# Editing a minibinder against a Salinarimonas soli response regulator

A tryptophan sits among the small and aliphatic side chains of a helical stretch in the target, a response regulator from Salinarimonas soli (the sequence may cover just one domain). Together with neighbouring loops and a strand, this stretch forms the site for a 66-residue minibinder.

Target sequence: MTVTVLFVEDDPDLRDVIAYELDLAGFKVLTAGTGEEALEILRERPGAVDWLFTDIRLPGLIDGWRVADEFRFTYPLRPVIFATGAAQERSRDMIESLFMRKPYRASEIVSAFHVLREGWFSCGDDVEALRHIKQRPLGPKLSWAPPGEEPAVAGWKA

Starting binder: SKKDEKLIKEKQEIAQILLAMVSALKKIYEEYSDALSPGQKKSIRVAIMELLSIYIEVMLEKNALQ

Computed backbone of the complex, before any changes:
Amino acid sequence: MTVTVLFVEDDPDLRDVIAYELDLAGFKVLTAGTGEEALEILRERPGAVDWLFTDIRLPGLIDGWRVADEFRFTYPLRPVIFATGAAQERSRDMIESLFMRKPYRASEIVSAFHVLREGWFSCGDDVEALRHIKQRPLGPKLSWAPPGEEPAVAGWKA
Amino acid sequence: SKKDEKLIKEKQEIAQILLAMVSALKKIYEEYSDALSPGQKKSIRVAIMELLSIYIEVMLEKNALQ
Repeated sequence: MTVTVLFVEDDPDLRDVIAYELDLAGFKVLTAGTGEEALEILRERPGAVDWLFTDIRLPGLIDGWRVADEFRFTYPLRPVIFATGAAQERSRDMIESLFMRKPYRASEIVSAFHVLREGWFSCGDDVEALRHIKQRPLGPKLSWAPPGEEPAVAGWKA
Repeated sequence: SKKDEKLIKEKQEIAQILLAMVSALKKIYEEYSDALSPGQKKSIRVAIMELLSIYIEVMLEKNALQ
């Protein structure tokens, strides 16, 4: 199955390079240079976008938060991946999104997207997947990383 | 190395558990939606994405060992 990504990036050179690399990796990529253009794509092609990949800061009046709100309103379980800078590292509490820390290389994006695609199709809705959980519980405290740690690979922690 | 082989296996096991948890949360969200408050629904969506984030990190680390 082909995953369709809406990639929202205002730098035309970066937008073209990343879209090209994702296309070579087997993703269908729709691009937008502004939040307004992204919203137009979402409204004109309902259901066509599987994942939203967007900068938070965009030119004009519509930022990445607003594009994500529109996307999640209709498709609440479809991934949103934000590209964030150091100054925007701190996310708001209870944000149902994935984050990729800038700066990144196209190869880091492709690597992360391959892994996400593999997991996305492997999850299924089959409860029997739980039968393979070992007798080592995750524990009552699910604390993995201190706040503010820099991701080492593809904008995620190493 | 033999140390790397054990670590690769453990990371794969962790990744499978994380995906199973995501699958269970998606089932709750989709099949029991009417029994959940809007706040509970948001919390489940957040949990799904946090688990996927950890899954991605673990798998990237595993792949770097290979």

Every structure and outcome here is a computer prediction, and no binding was measured.

The tryptophan is target W120, which touches L52 in the binder's second helix. That helix runs from target P76, L77 and M94 to L98 across to S111, A112, V115 and L116. The binder's first helix lies against target G119, C123 and L130 and also reaches L77. Each design is made from, and compared with, the current lead, initially the starting binder. Edits are always to the binder.

## I56F

I56F is predicted to bind far worse. In the second helix, I56 nestles against target A112, V115 and L116, and with phenylalanine the binder has no reliable placement. Both side chains are hydrophobic, so the likely problem is shape: a broad, rigid ring may not fit where a branched one does.

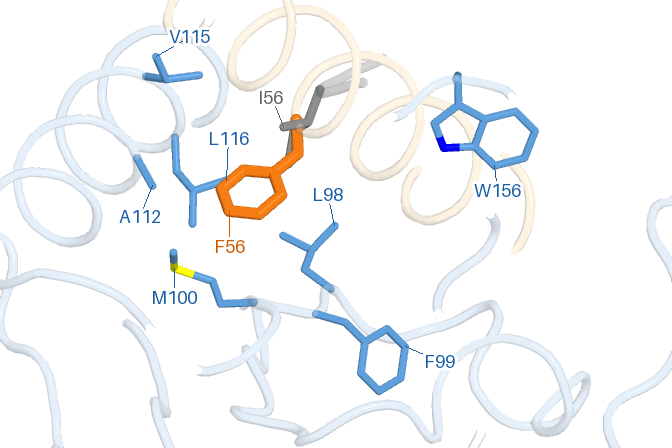
I56F near target A112, V115 and L116, with the old side chain gray, the new one orange and target residues blue. Here and below, any dashes link polar atoms that lie close in one sampled model; the text follows the consensus of the predictions, so the two can differ.

## M21F and R45M

Together, M21F and R45M are predicted to impair binding severely. In the first helix, M21 only grazes target L130, whereas F21 rests against it. In the second, M45 keeps the arginine's contacts with target P76, L77 and E96 but cannot form its salt bridge to E96. Losing that charge pair is a plausible cause, though neither edit is tested alone.

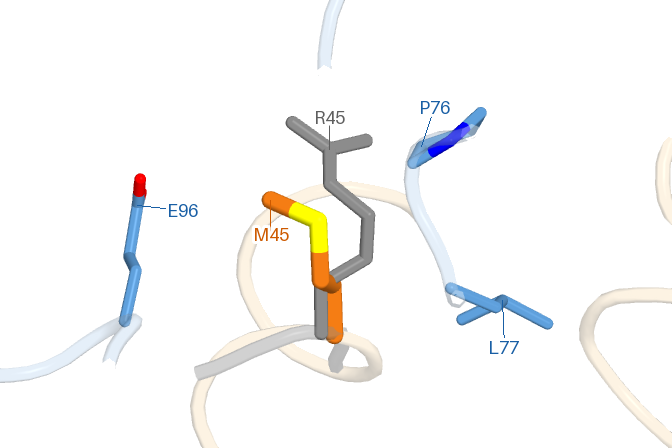
R45M beside target P76, L77 and E96.

## K26A and Y55F

The design with K26A and Y55F is predicted to bind worse. F55 still lies against target V115 and G119, but lacks the hydroxyl through which tyrosine hydrogen-bonds to their backbone. K26 brushes target L77, W120 and C123, while A26 meets L130 in a shifted pose.

The first helix gains contacts with target D126 and I133, but binder S23 loses its hydrogen bond to the C123 backbone and binder E30 leaves L77. Either edit could drive this rearrangement.

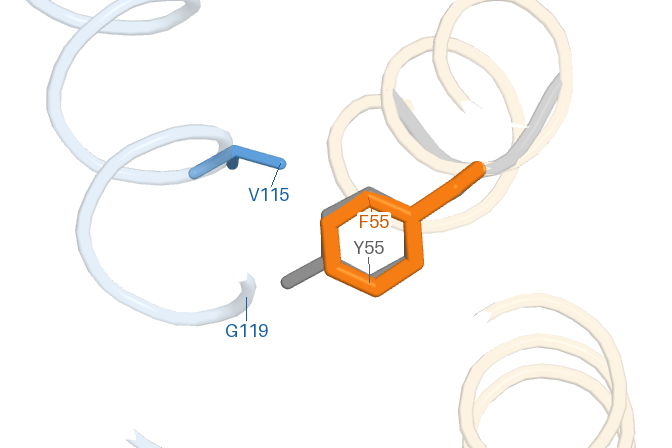
Y55F with target V115 and G119, the old binder laid onto the new pose.

## S23W

Predicted binding stays about the same with S23W. Serine, in the first helix, touches target C123 and hydrogen-bonds to its backbone. Tryptophan gives up that bond and spreads over C123 and G124, while binder R45 loses contact with target L77. The position evidently has room for bulk, but the edit is not kept.

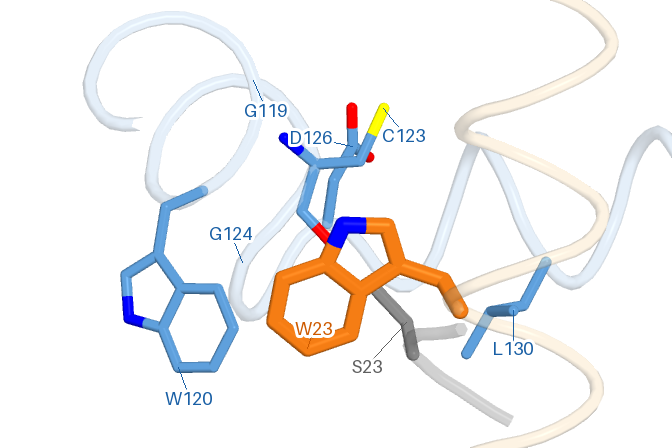
S23W among target residues including C123 and G124.

## M49F and E50D

M49F with E50D is predicted to improve binding. M49, in the second helix, lies along target E96, S97 and L98. Phenylalanine holds those contacts and also reaches L77, P79 and W120, so its ring appears to fill a largely hydrophobic hollow between loop, strand and helix.

Position 50 has no steady target contact as either glutamate or aspartate. That makes M49F the likelier contributor, although the pair is not separated. Both edits are carried forward in what is now the current lead.

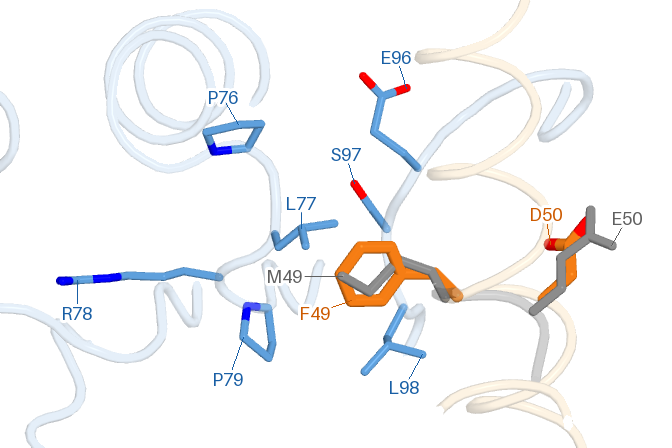
M49F and E50D, with target residues including L77, P79, E96, S97 and L98.

## A20E and L52K

With A20E and L52K, the binder is predicted to bind much worse, and its pose becomes uncertain. In the current lead, A20 lightly touches target D126 and L130, and L52 sits against L116 and W120. Glutamate could be repelled by D126, while lysine would bring a charge into a hydrophobic patch, where shedding its water is costly. Either could be responsible.

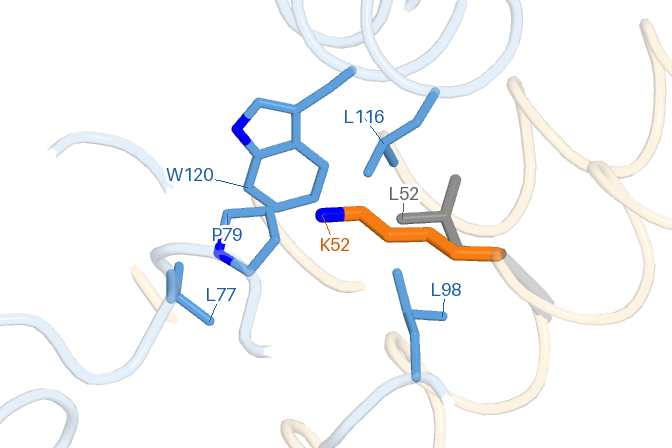
L52K near target L116 and W120, the variant laid onto the earlier design's pose.

## F49R and M59V

A large drop in predicted binding follows F49R and M59V, with no dependable pose left to inspect. Arginine replaces the ring that reaches target L77, P79, L98 and W120, and its charged tip probably suits those neighbours poorly, even with E96 nearby. Valine is shorter than the methionine that touches target V115 and less favorable in a helix, so it may share the blame.

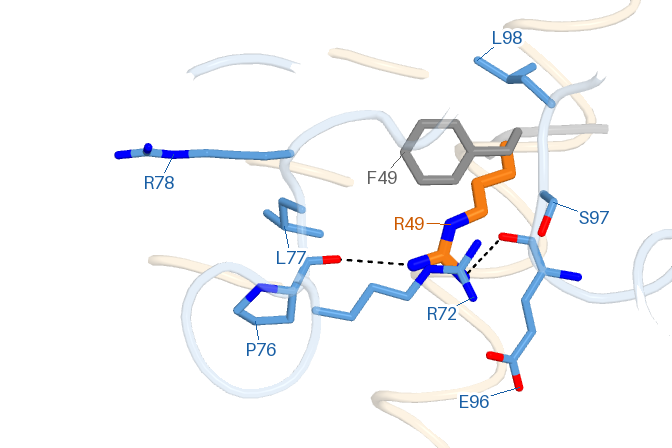
F49R with target residues including L77, E96, S97 and L98.

## L60Q

L60Q alone is predicted to bind far worse. Leucine, late in the second helix, fits against target S111 and A112, while glutamine only skims those residues and E108. The two side chains are similar in size, which suggests that this end of the interface depends on a nonpolar surface that an amide cannot supply.

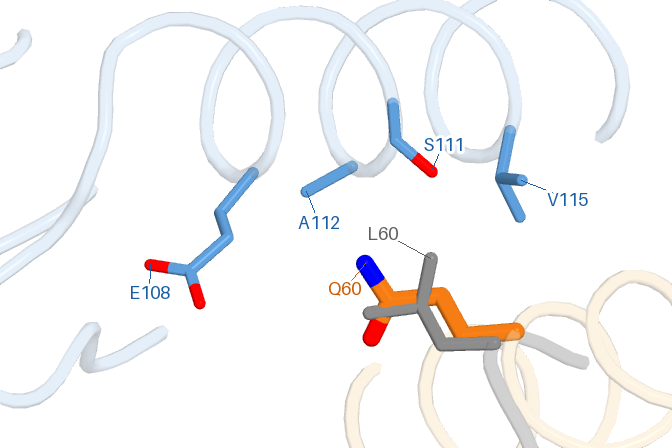
L60Q beside target E108, S111, A112 and V115.

## S53I

S53I is predicted to impair binding. The serine, in the second helix, hardly reaches target L98. Isoleucine contacts both L98 and W156, and binder L19 gains target C123. However, binder F49 loses target S97, and binder L52 loses L116. The larger side chain may unseat its neighbours, showing how added hydrophobic contact can carry a net cost.

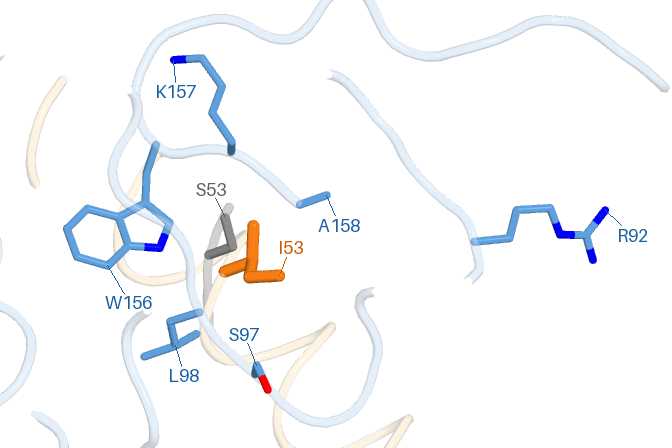
S53I with target residues including L98 and W156.

## L19Q and M59P

The pairing of L19Q and M59P is predicted to bind far worse and yields no trustworthy pose. L19, in the first helix, covers target G119, where the absence of a side chain allows a close approach, and glutamine makes that cover polar. Proline replaces the methionine against target V115 and lacks the backbone NH that a helix uses for hydrogen bonding. The two effects cannot be separated here.

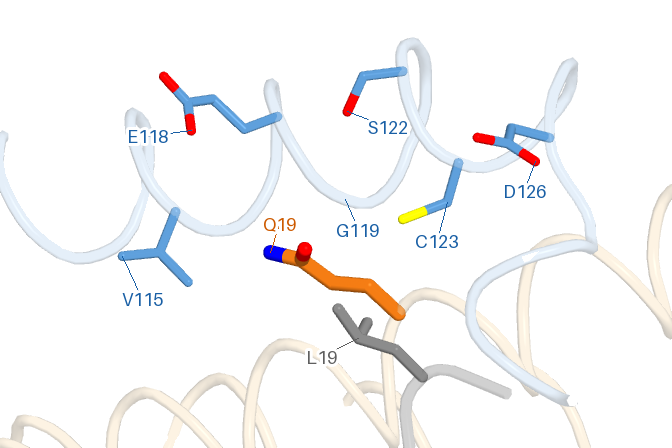
L19Q near target G119, S122 and C123.

## Y29A and I48V

Y29A and I48V together are predicted to impair binding greatly. Y29, in the first helix, leans on target P76 and L77, while alanine retains only a faint touch of L77. I48, in the second, grazes target L77 and W120, and valine grazes only W120.

Binder I17 and K42 gain contacts with target I133 and E96 respectively, and binder K26 gains a hydrogen bond to the W120 backbone. These apparently do not make up for the thinner packing around L77.

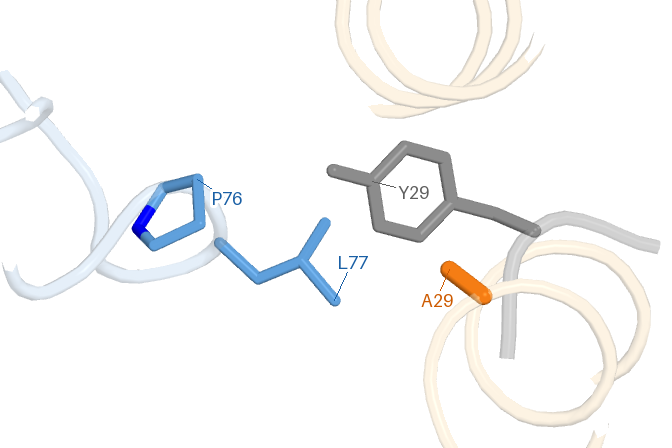
Y29A beside target P76 and L77.

## E57P

E57P leaves predicted binding essentially unchanged. Neither residue makes steady contact with the target. Elsewhere, binder K26 gains a hydrogen bond to the target W120 backbone, and binder F49 loses L77. Proline usually strains a helix, and the contacts do not explain why it is tolerated in the second helix here. The current lead stays.

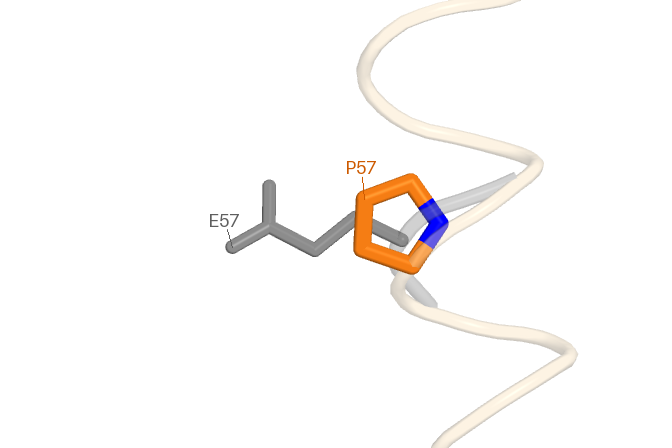
E57P, with no target residue close enough to be drawn.

## V22R and Y29N

This design, carrying V22R and Y29N, is predicted to bind much worse and has no well-defined placement. Both edits remove first-helix packing: V22 against target C123, and Y29 against P76 and L77. Arginine may be too long and polar for the first spot, and asparagine too small for the second. Both replacements of Y29 accompany large losses, but each has a partner edit, so the ring's importance remains an inference.

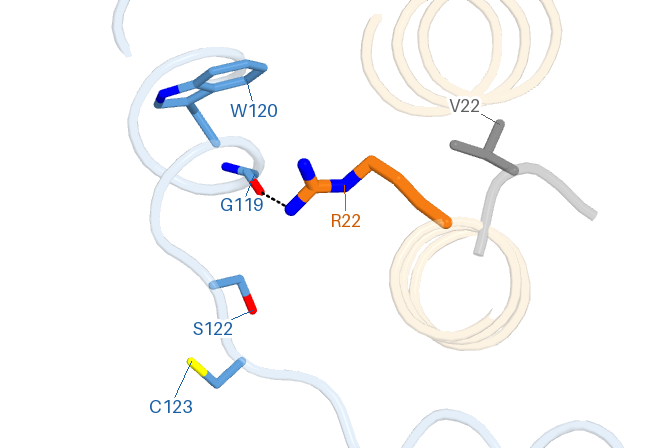
V22R near target G119, W120, S122 and C123.

## S23A

S23A is predicted to bind about as well as the current lead. In that lead, S23 contacts target D126, whereas alanine contacts C123. As with tryptophan, removing the serine hydroxyl has little net effect, so it seems dispensable. The edit is not carried forward.

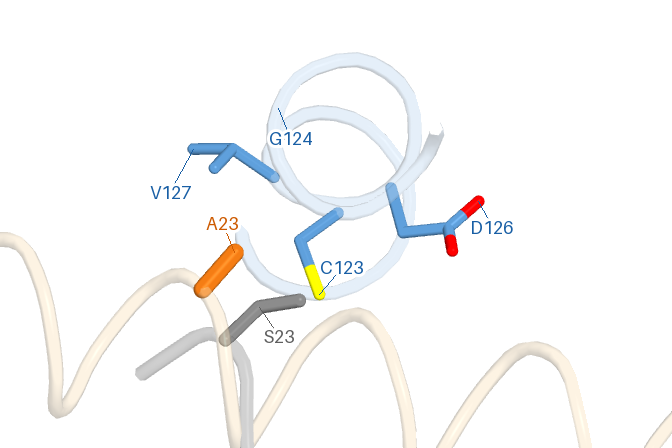
S23A with target C123, G124, D126 and V127.

## K42R and L60A

Predicted binding is far worse with K42R and L60A. In the second helix, R42 keeps the lysine's hydrogen bond to the target M94 backbone and adds a salt bridge to E96, though it no longer lies against M94. A60 loses the leucine's hold on target S111 and A112. Given the result for L60Q alone, losing leucine is the likelier cause, and the new salt bridge does not rescue the design.

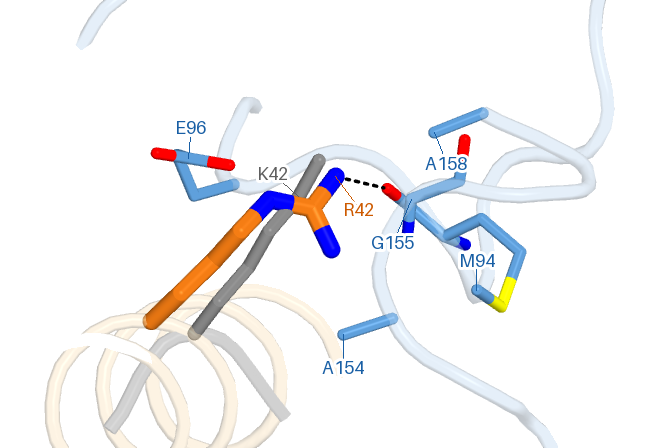
K42R with target residues including M94 and E96.

## S23G

S23G is predicted to bind better. Serine's contact with target D126 gives way to a light touch of C123 and V127. Elsewhere, binder L19 gains target C123 and binder I56 gains L98.

Glycine may let the helices settle differently against the target. Simple relief of crowding is a poor explanation, since tryptophan and alanine were both neutral, and the local contacts do not settle the reason. This design becomes the current lead.

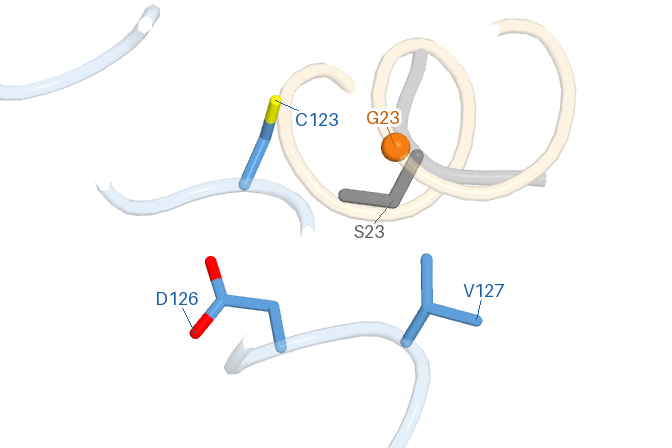
S23G beside target C123, D126 and V127.

## The final design

The best design overall carries S23G, M49F and E50D. It is predicted to bind far better than the starting binder, with a confidently modelled interface.

Final binder: SKKDEKLIKEKQEIAQILLAMVGALKKIYEEYSDALSPGQKKSIRVAIFDLLSIYIEVMLEKNALQ

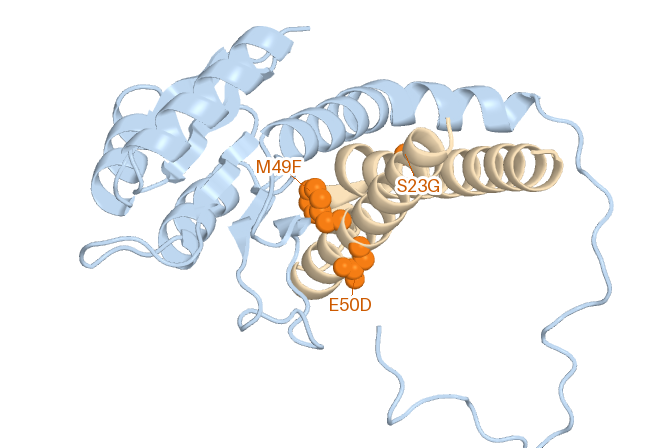
The whole final complex, with the target pale blue, the binder pale orange and side chains that differ from the start as orange spheres.

## What this target wants from a binder

The predictions favor a hydrophobic second helix with closely matched shapes. Binder F49 spans target L77, P79, L98 and W120, supported by I48 and L52 against W120. Farther along, I56, Y55 and M59 gather around target V115, and L60 covers S111 and A112. Single edits give the clearest evidence, favoring isoleucine over phenylalanine at 56, leucine over glutamine at 60, and serine over isoleucine at 53.

Around the loops, the predictions favor keeping binder R45 paired with target E96, V46 against M94 to E96, and an aromatic Y29 against L77. The first helix also offers nonpolar L19 and A20 to target G119, C123 and L130, while K26 hydrogen-bonds to the W120 backbone. These preferences are less certain, resting on paired edits or contacts alone. Position 23 tolerates varied sizes but fares best as glycine. Binder K27 remains near the like-charged target R131, a possible liability that is untested.

The predictions discourage putting charged or polar groups into the hydrophobic patches, trimming the side chains around target L77 and A112, and adding bulk at binder positions 53 and 56. An extra contact is favored only when the surrounding fit survives it.